# Nanobody interface with a thioredoxin family protein

The target was a thioredoxin family protein from the Terrabacteria group.

Target sequence: MRTPDIELLWWAGCPSTDRAQAELEQALGDVGLSNARVRRTEIDTDDEASSRGFLGSPTILVDGVDVASPSPEGDVGLSCRVYRRRDGRISPTPDPDDMREALQRAARAREEDGR

Starting nanobody, numbered sequentially along the chain: EVQLVESGGGLVQPGGSLRLSCAASGFTLKPFDIIGWVRRAPGKGEELVAYIYPYRNLTDYADSVKGRFTISADISKNTAYLQMNSLRVEDTAVYYCAKIEFTEDGDFQHWGQGTLVTVSS

This is the structural model for those sequences.
């Protein structure tokens, strides 16, 4: 079974990368993808931020799709990202349910594609 | 001693306007600080009404206030503002200004003491 491509984009100016990694690994465990690897990609220039559409650190992509929103809005740039979680609170990391659902969608899509 | 001091609350009729201020004391607001307004109505939980991230000129609002409230910050005056227009009875609450910090150890927020807004005929 192929696992989703999981990428954690980060900028060194923000402190929440390790928190995001740990929460993402928990979400992977929750959906039965504990063997999936998370690629960490540092974004450290404005050009990289522009080319990746980087909305701030940390950003989590599953098969290239942002877990927080399929069509995320906000200024691209080297900054700390703010997520509005489902309970209305803000956080430096995505809502765990958004991560789990993105991973499940990607796993289903890969099963269909792998036929 | 880090303090946030809210002002500008009061009694206003429905449809009226108020401007809340949030002055930082004991520290200097910086563009990468995230400042929010949170409100508590009697018998209800907290609602994050708006926040501003001046470094990115990013603002966001709760759906309940979009189009009526505007958050802003003047870093040179060490102050954030919430302009409240078209006020409704359901906007009645104590409004708190908060500085939001995310750290490796967890989230950290400084709260002011609150300012009461009463919207009543």
């Amino acid at each position: 079974m192929r696992t989703p491509d999981i990428e954690l984009l980060w900028w060194a100016g923000c402190p929440s990368t390790d928190r995001a990694q740990a929460e993402l690994e928990q979400a992977l465990g929750d959906v039965g993808l504990s063997n999936a690897r998370v690629r960490r990609t540092e974004i450290d220039t404005d050009d990289e931020a522009s080319s990746r559409g980087f909305l701030g650190s940390p950003t989590i992509l599953v098969d290239g799709v942002d877990v927080a929103s399929p069509s995320p809005e906000g200024d691209v740039g080297l900054s700390c990202r703010v997520y509005r979680r489902r309970d209305g609170r803000i956080s430096p990391t995505p809502d765990p349910d958004d991560m789990r659902e993105a991973l499940q969608r990607a796993a289903r899509a890969r099963e269909e594609d792998g036929r | 001693e880090v303090q946030l001091v809210e002002s500008g609350g009061g009694l206003v009729q429905p449809g009226g306007s108020l401007r809340l201020s949030c002055a930082a004391s004991g520290f200097t607001l910086k563009p990468f600080d995230i400042i929010g307004w949170v409100r508590r109505a009697p018998g209800k939980g907290e609602e994050l009404v708006a926040y501003i991230y001046p470094y990115r000129n990013l603002t966001d609002y709760a759906d309940s206030v979009k189009g009526r409230f505007t958050i802003s910050a003047d870093i040179s005056k060490n102050t954030a503002y919430l302009q409240m227009n078209s006020l409704r009875v359901e906007d009645t609450a104590v409004y708190y200004c908060a500085k939001i910090e995310f750290t490796e150890d967890g989230d950290f927020q400084h709260w002011g003491q609150g300012t009461l807004v009463t919207v009543s005929s």

All structures and binding outcomes here came from computed predictions, not measurements.

## CDR3 and CDR2 along the target's Ser79–Pro92 stretch

The first variant carried Q109Y in the binder's CDR3, where Gln109 had no steady contact with the target. Binding was expected to increase greatly over the starting design, and this variant became the current lead. The pose shifted, Tyr109 packed against target Arg89, and binder Glu46 formed a salt bridge to the same arginine. An aromatic ring suits arginine's flat, charged group, which may have helped anchor the new pose.

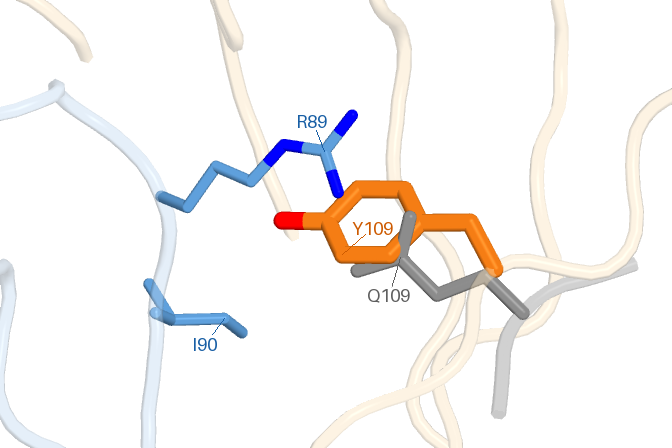
Q109Y near target Arg89 and Ile90, with the old side chain in gray, the new one in orange and target residues in blue. In every panel, a dashed line is a polar contact in that particular model; the description keeps to bonds found in a majority of the models.

R56Q+Y109T replaced that tyrosine along with CDR2's Arg56, which had packed against and hydrogen-bonded to target Ser79 and Cys80. Modelled binding dropped sharply. No reliable pose emerged, so the effects of the two changes could not be traced separately.

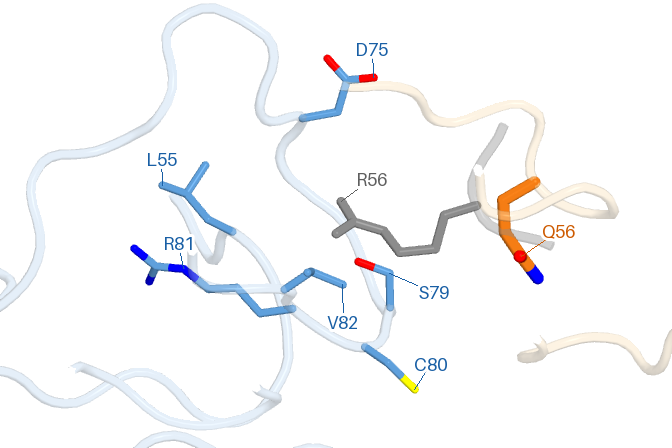
R56Q overlaid on the earlier pose, near target Ser79 and Cys80.

G106Y replaced a CDR3 glycine that only grazed target Arg19. The change was predicted to be highly detrimental to binding. Tyr106 made no better contact, while the pose shifted and binder Asp107 lost its hydrogen bond to target Ser91. The loop may have depended on glycine's flexibility or small size.

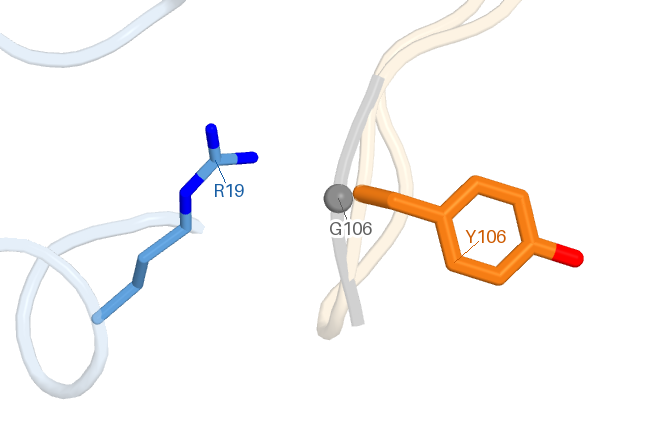
G106Y beside target Arg19.

Y51D+G106N altered the same glycine and CDR2's Tyr51, which lay against target Val82 and Ile90. Predicted binding trailed far behind that of the current lead. The binder could not be placed with confidence. A charge facing hydrophobic residues, the loss of glycine, or both could have been responsible.

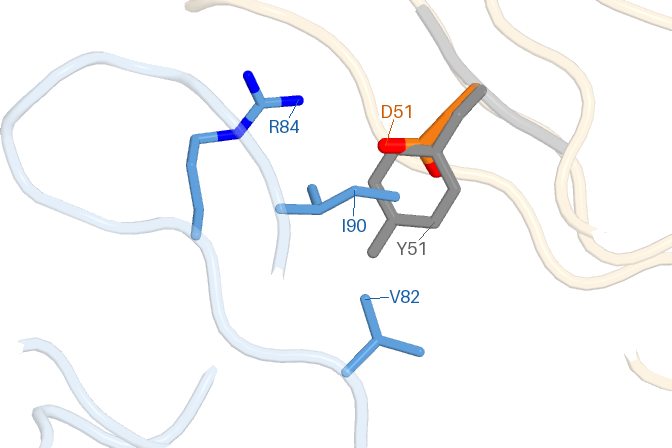
Y51D overlaid on the earlier pose, near target Val82, Arg84 and Ile90.

F102L changed the CDR3 phenylalanine that contacted target Val82, Ile90, Ser91 and Pro92. Relative to the current lead, it seemed to strongly disfavor complex formation in the model. Leucine reached the same residues, although the hydrogen bond from binder Asp107 to target Ser91 disappeared. A broad, flat ring probably fitted this patch better than a smaller, branched side chain.

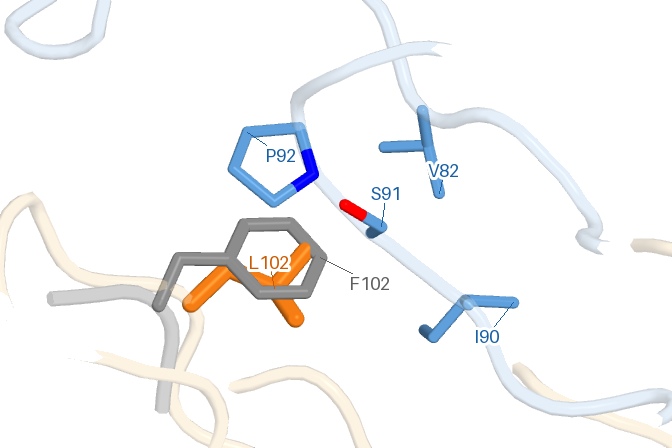
F102L among target Val82, Ile90, Ser91 and Pro92.

Y109F removed the hydroxyl from the binder tyrosine resting on target Arg89. Binding was expected to decrease steeply relative to the current lead. The pose moved, Phe109 held no steady contact, and binder Glu46 lost its salt bridge to target Arg89. The ring alone was apparently insufficient to hold that arrangement.

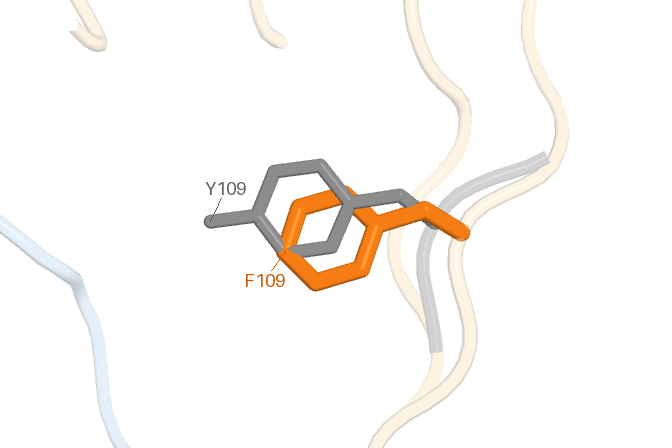
Y109F, with no target residue close enough to be drawn.

Y51A+D107N shortened binder Tyr51, which touched target Val82 and Ile90, and neutralized CDR3's Asp107, which had a salt bridge to target Arg19 and a hydrogen bond to target Ser91. Binding fell heavily, according to the model. There was no dependable pose to show whether lost packing or lost charge mattered more.

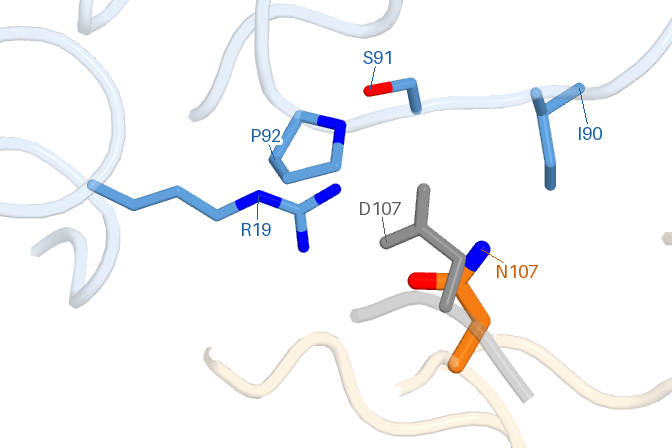
D107N near target Arg19 and Ser91.

I100D+Y109N replaced two CDR3 residues, Ile100 against target Ile90 and Tyr109 against target Arg89. The pair was predicted to be very damaging to binding. No convincing complex was found. Aspartate is costly to bury against isoleucine, and asparagine lacks tyrosine's ring, so either change may have contributed.

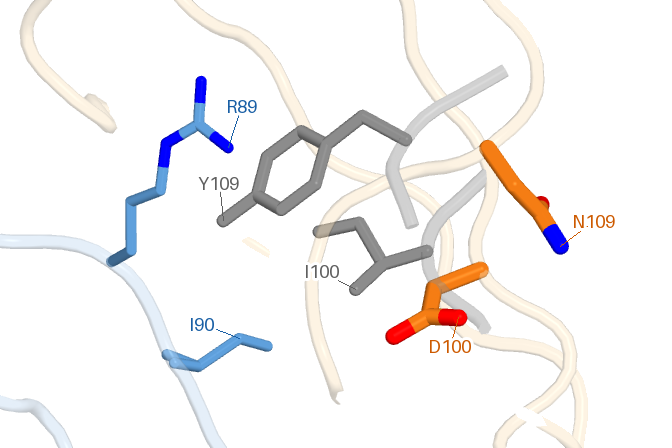
I100D+Y109N overlaid on the earlier pose, near target Arg89 and Ile90.

## CDR2, CDR1 and the target loops around Ser79

Y53K put lysine in place of a CDR2 tyrosine that leaned on target Val82. Its computed binding trailed that of the current lead. Lys53 kept that contact and hydrogen-bonded to the backbone of target Cys80, but the pose shifted, trading contacts elsewhere. A flexible, charged chain may have suited the valine less well than a ring.

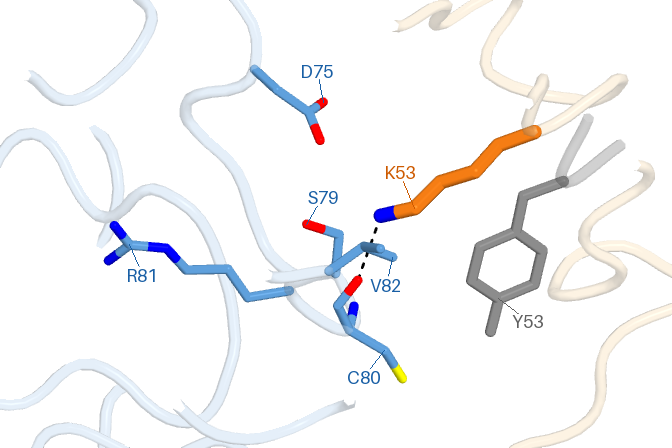
Y53K near target Cys80, Arg81 and Val82.

P54Q+R56Q changed CDR2's Pro54, which had no steady target contact, and Arg56, which engaged target Ser79 and Cys80. The pair seemed to favor complex formation in the model and joined Q109Y in the current lead. Gln54 made no steady contact either. Gln56 touched target Gly74 and hydrogen-bonded to target Ser79 and the backbone of target Leu55, while its own backbone paired with that of target Asp75. Binder Tyr53 also gained packing and a hydrogen bond at target Cys80. A neutral amide may have fitted these loops better, though this variant alone could not apportion the gain.

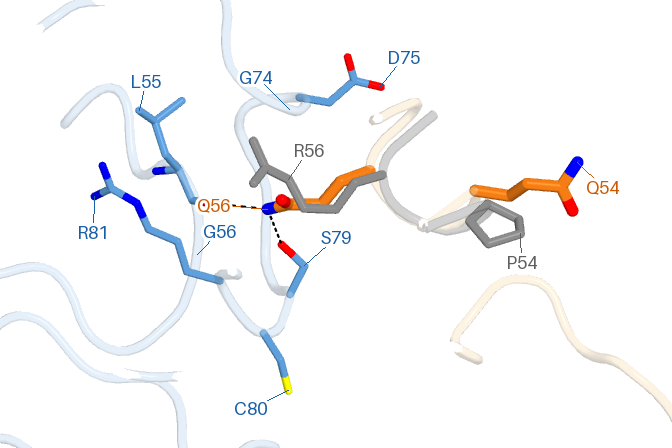
P54Q+R56Q near target Leu55, Gly74, Asp75 and Ser79.

F32Y added a hydroxyl to CDR1's Phe32, which had no consistent partner on the target. Binding was expected to stay about level with the current lead, which was retained. Tyr32 found no partner either, probably explaining the indifference.

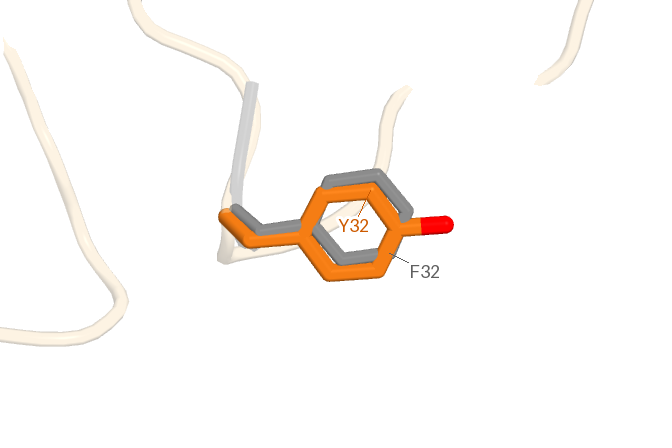
F32Y, with no target residue near enough to be drawn.

Q56R restored arginine in place of the binder glutamine contacting target Leu55, Gly74, Asp75 and Ser79. Binding dropped, per the model. Arg56 kept the hydrogen bonds but not the Gly74 contact, and binder Tyr53 stopped packing against target Cys80, although binder Tyr109 regained a lapsed contact with target Arg89. Because binder Gln54 remained, this isolated a benefit of Gln56 over arginine, perhaps from avoiding positive charge near an arginine-rich surface.

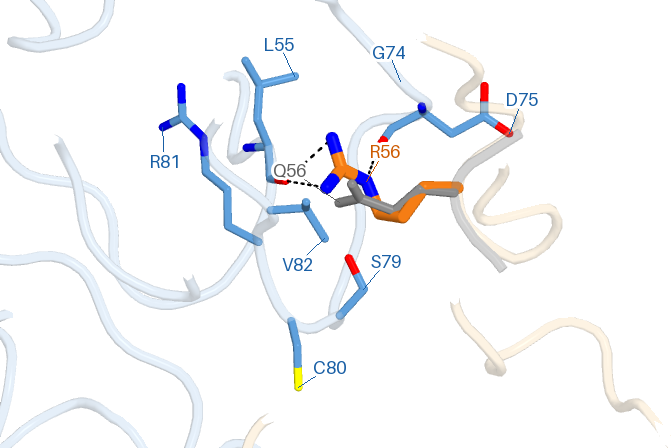
Q56R near target Leu55, Asp75, Ser79 and Arg81.

Y55F altered a CDR2 tyrosine lying against target Ser79. It was predicted to be roughly neutral for binding and was not kept. Phe55 made the same contact, suggesting that the hydroxyl contributed little.

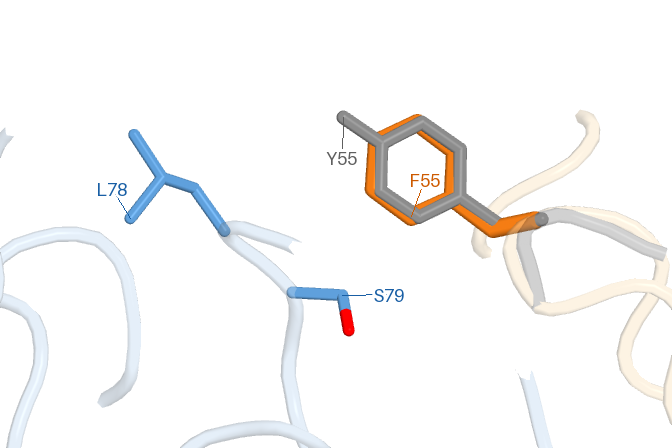
Y55F beside target Leu78 and Ser79.

Q56W placed a large aromatic group where binder Gln56 had hydrogen-bonded to target Leu55, Asp75 and Ser79. Predicted binding resembled that of the current lead, and glutamine stayed. Trp56 gave up those bonds and packed against target Trp11, Ser79 and Cys80, while CDR3 recovered hydrogen bonds to target Arg19 and Ser91. These gains plausibly offset the losses.

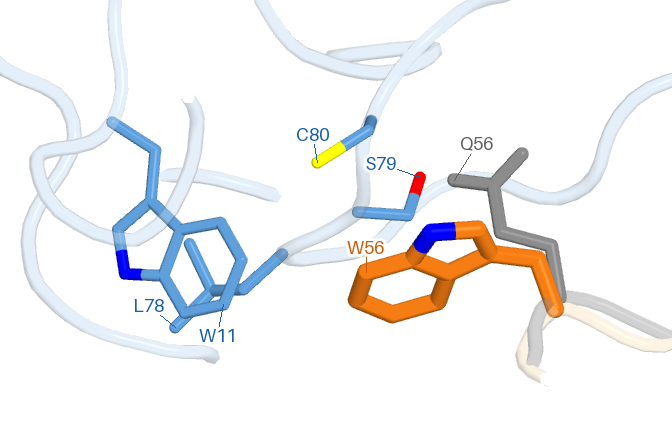
Q56W near target Trp11, Ser79 and Cys80.

## The target's Val82–Ile90 patch and its surroundings

F102A removed the CDR3 ring covering target Val82, Ile90, Ser91 and Pro92. Relative to the current lead, it seemed to disfavor modelled complex formation severely. No trustworthy pose remained. Together with the leucine variant, this suggested that the patch needed the bulk and shape of binder Phe102.

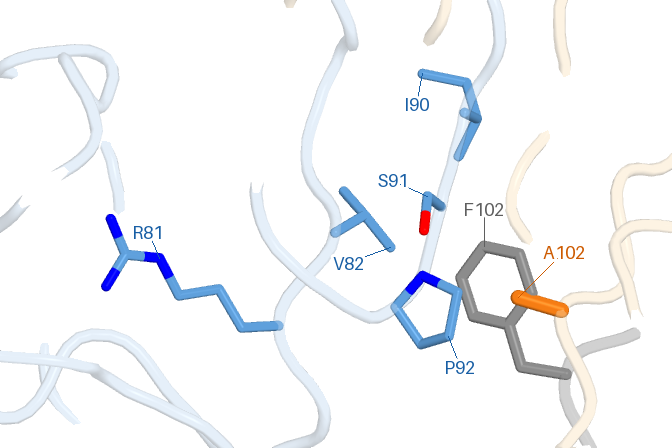
F102A near target Val82, Ile90, Ser91 and Pro92.

Y53K was tried again, now that binder Tyr53 touched target Cys80 and Val82 and hydrogen-bonded to the Cys80 backbone. Binding was expected to decrease greatly. Lys53 retained the hydrogen bond and the valine contact but lost the cysteine packing, and binder Tyr55 and Gln56 lost contacts too. The ring probably helped seat the surrounding CDR2 loop.

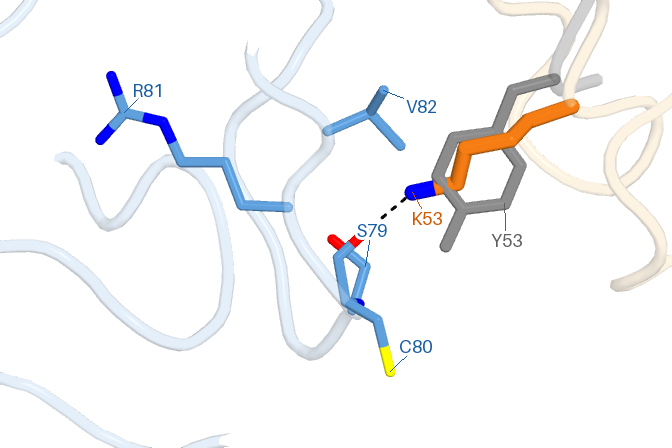
Y53K near target Ser79, Cys80, Arg81 and Val82.

D107T replaced the CDR3 aspartate paired with target Arg19. Modelled binding held about steady, and the change was not carried forward. Thr107 lacked the salt bridge and only brushed target Ile90, Ser91 and Pro92. The bridge therefore looked dispensable, pointing toward Y51A as the likelier problem in Y51A+D107N, although neither of those changes was tested alone.

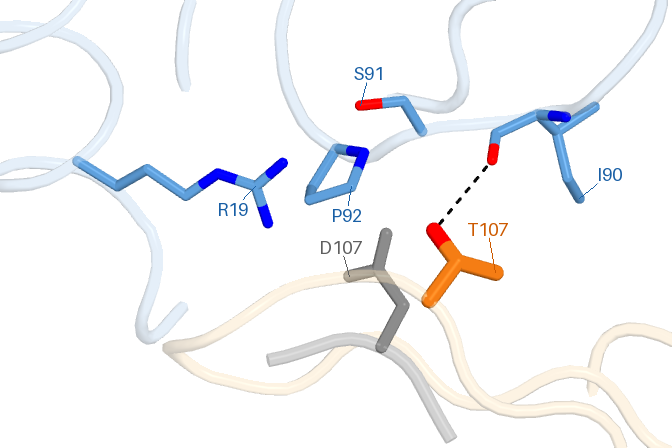
D107T near target Arg19, Ile90, Ser91 and Pro92.

Y55I exchanged the CDR2 ring resting on target Ser79 for a smaller, branched side chain. It was predicted to be beneficial for binding, and the variant became the current lead. Ile55 scarcely reached the serine, so its contacts did not explain the gain.

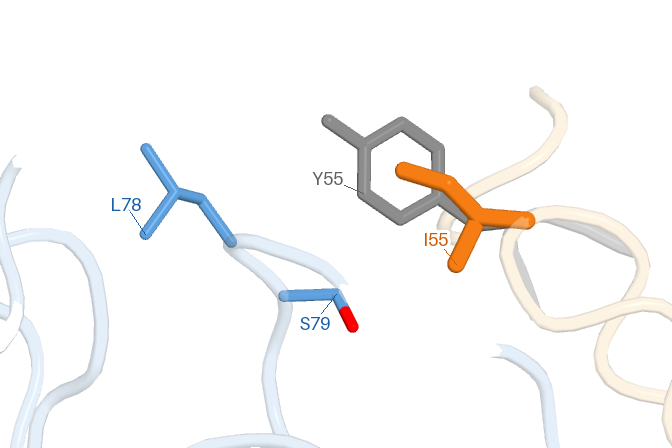
Y55I beside target Leu78 and Ser79.

## The whole interface

The best design overall carried P54Q+Y55I+R56Q+Q109Y. Its interface was modelled with confidence, and its predicted binding far surpassed that of the start.

Final sequence: EVQLVESGGGLVQPGGSLRLSCAASGFTLKPFDIIGWVRRAPGKGEELVAYIYQIQNLTDYADSVKGRFTISADISKNTAYLQMNSLRVEDTAVYYCAKIEFTEDGDFYHWGQGTLVTVSS

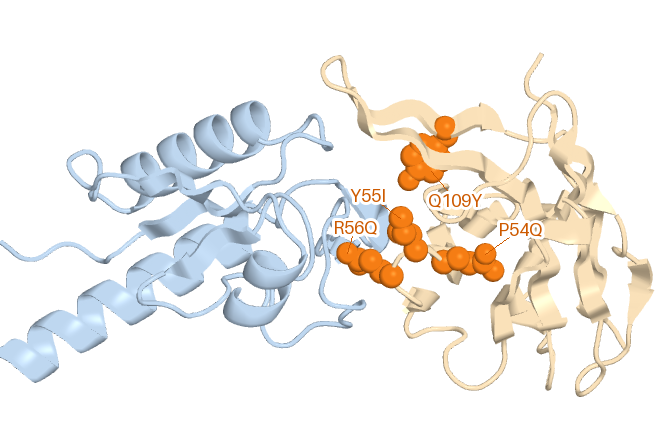
The final complex, with the target in pale blue, the binder in pale orange and the side chains that differ from the start as orange spheres.

The predictions favored hydrophobic and aromatic cover over target Val82 and Ile90, supplied by binder Ile34, Leu48, Tyr51, Tyr53, Ile100 and Phe102. They disfavored leucine or alanine at binder position 102 and lysine at 53. Variants that replaced Tyr51 or Ile100 with small or acidic residues also fared badly, though always with a second change present.

Around that core, the predictions favored an uncharged residue at binder position 56, either glutamine for hydrogen bonding or tryptophan for packing, and isoleucine over an aromatic ring at 55. They also favored keeping glycine at 106 and tyrosine with its hydroxyl at 109, although Tyr109 was not among the final design's steady contacts. Binder Asp60 and Asp107 met target Arg84 and Arg19, respectively, but the first was never varied and the second could give way to threonine at little predicted cost.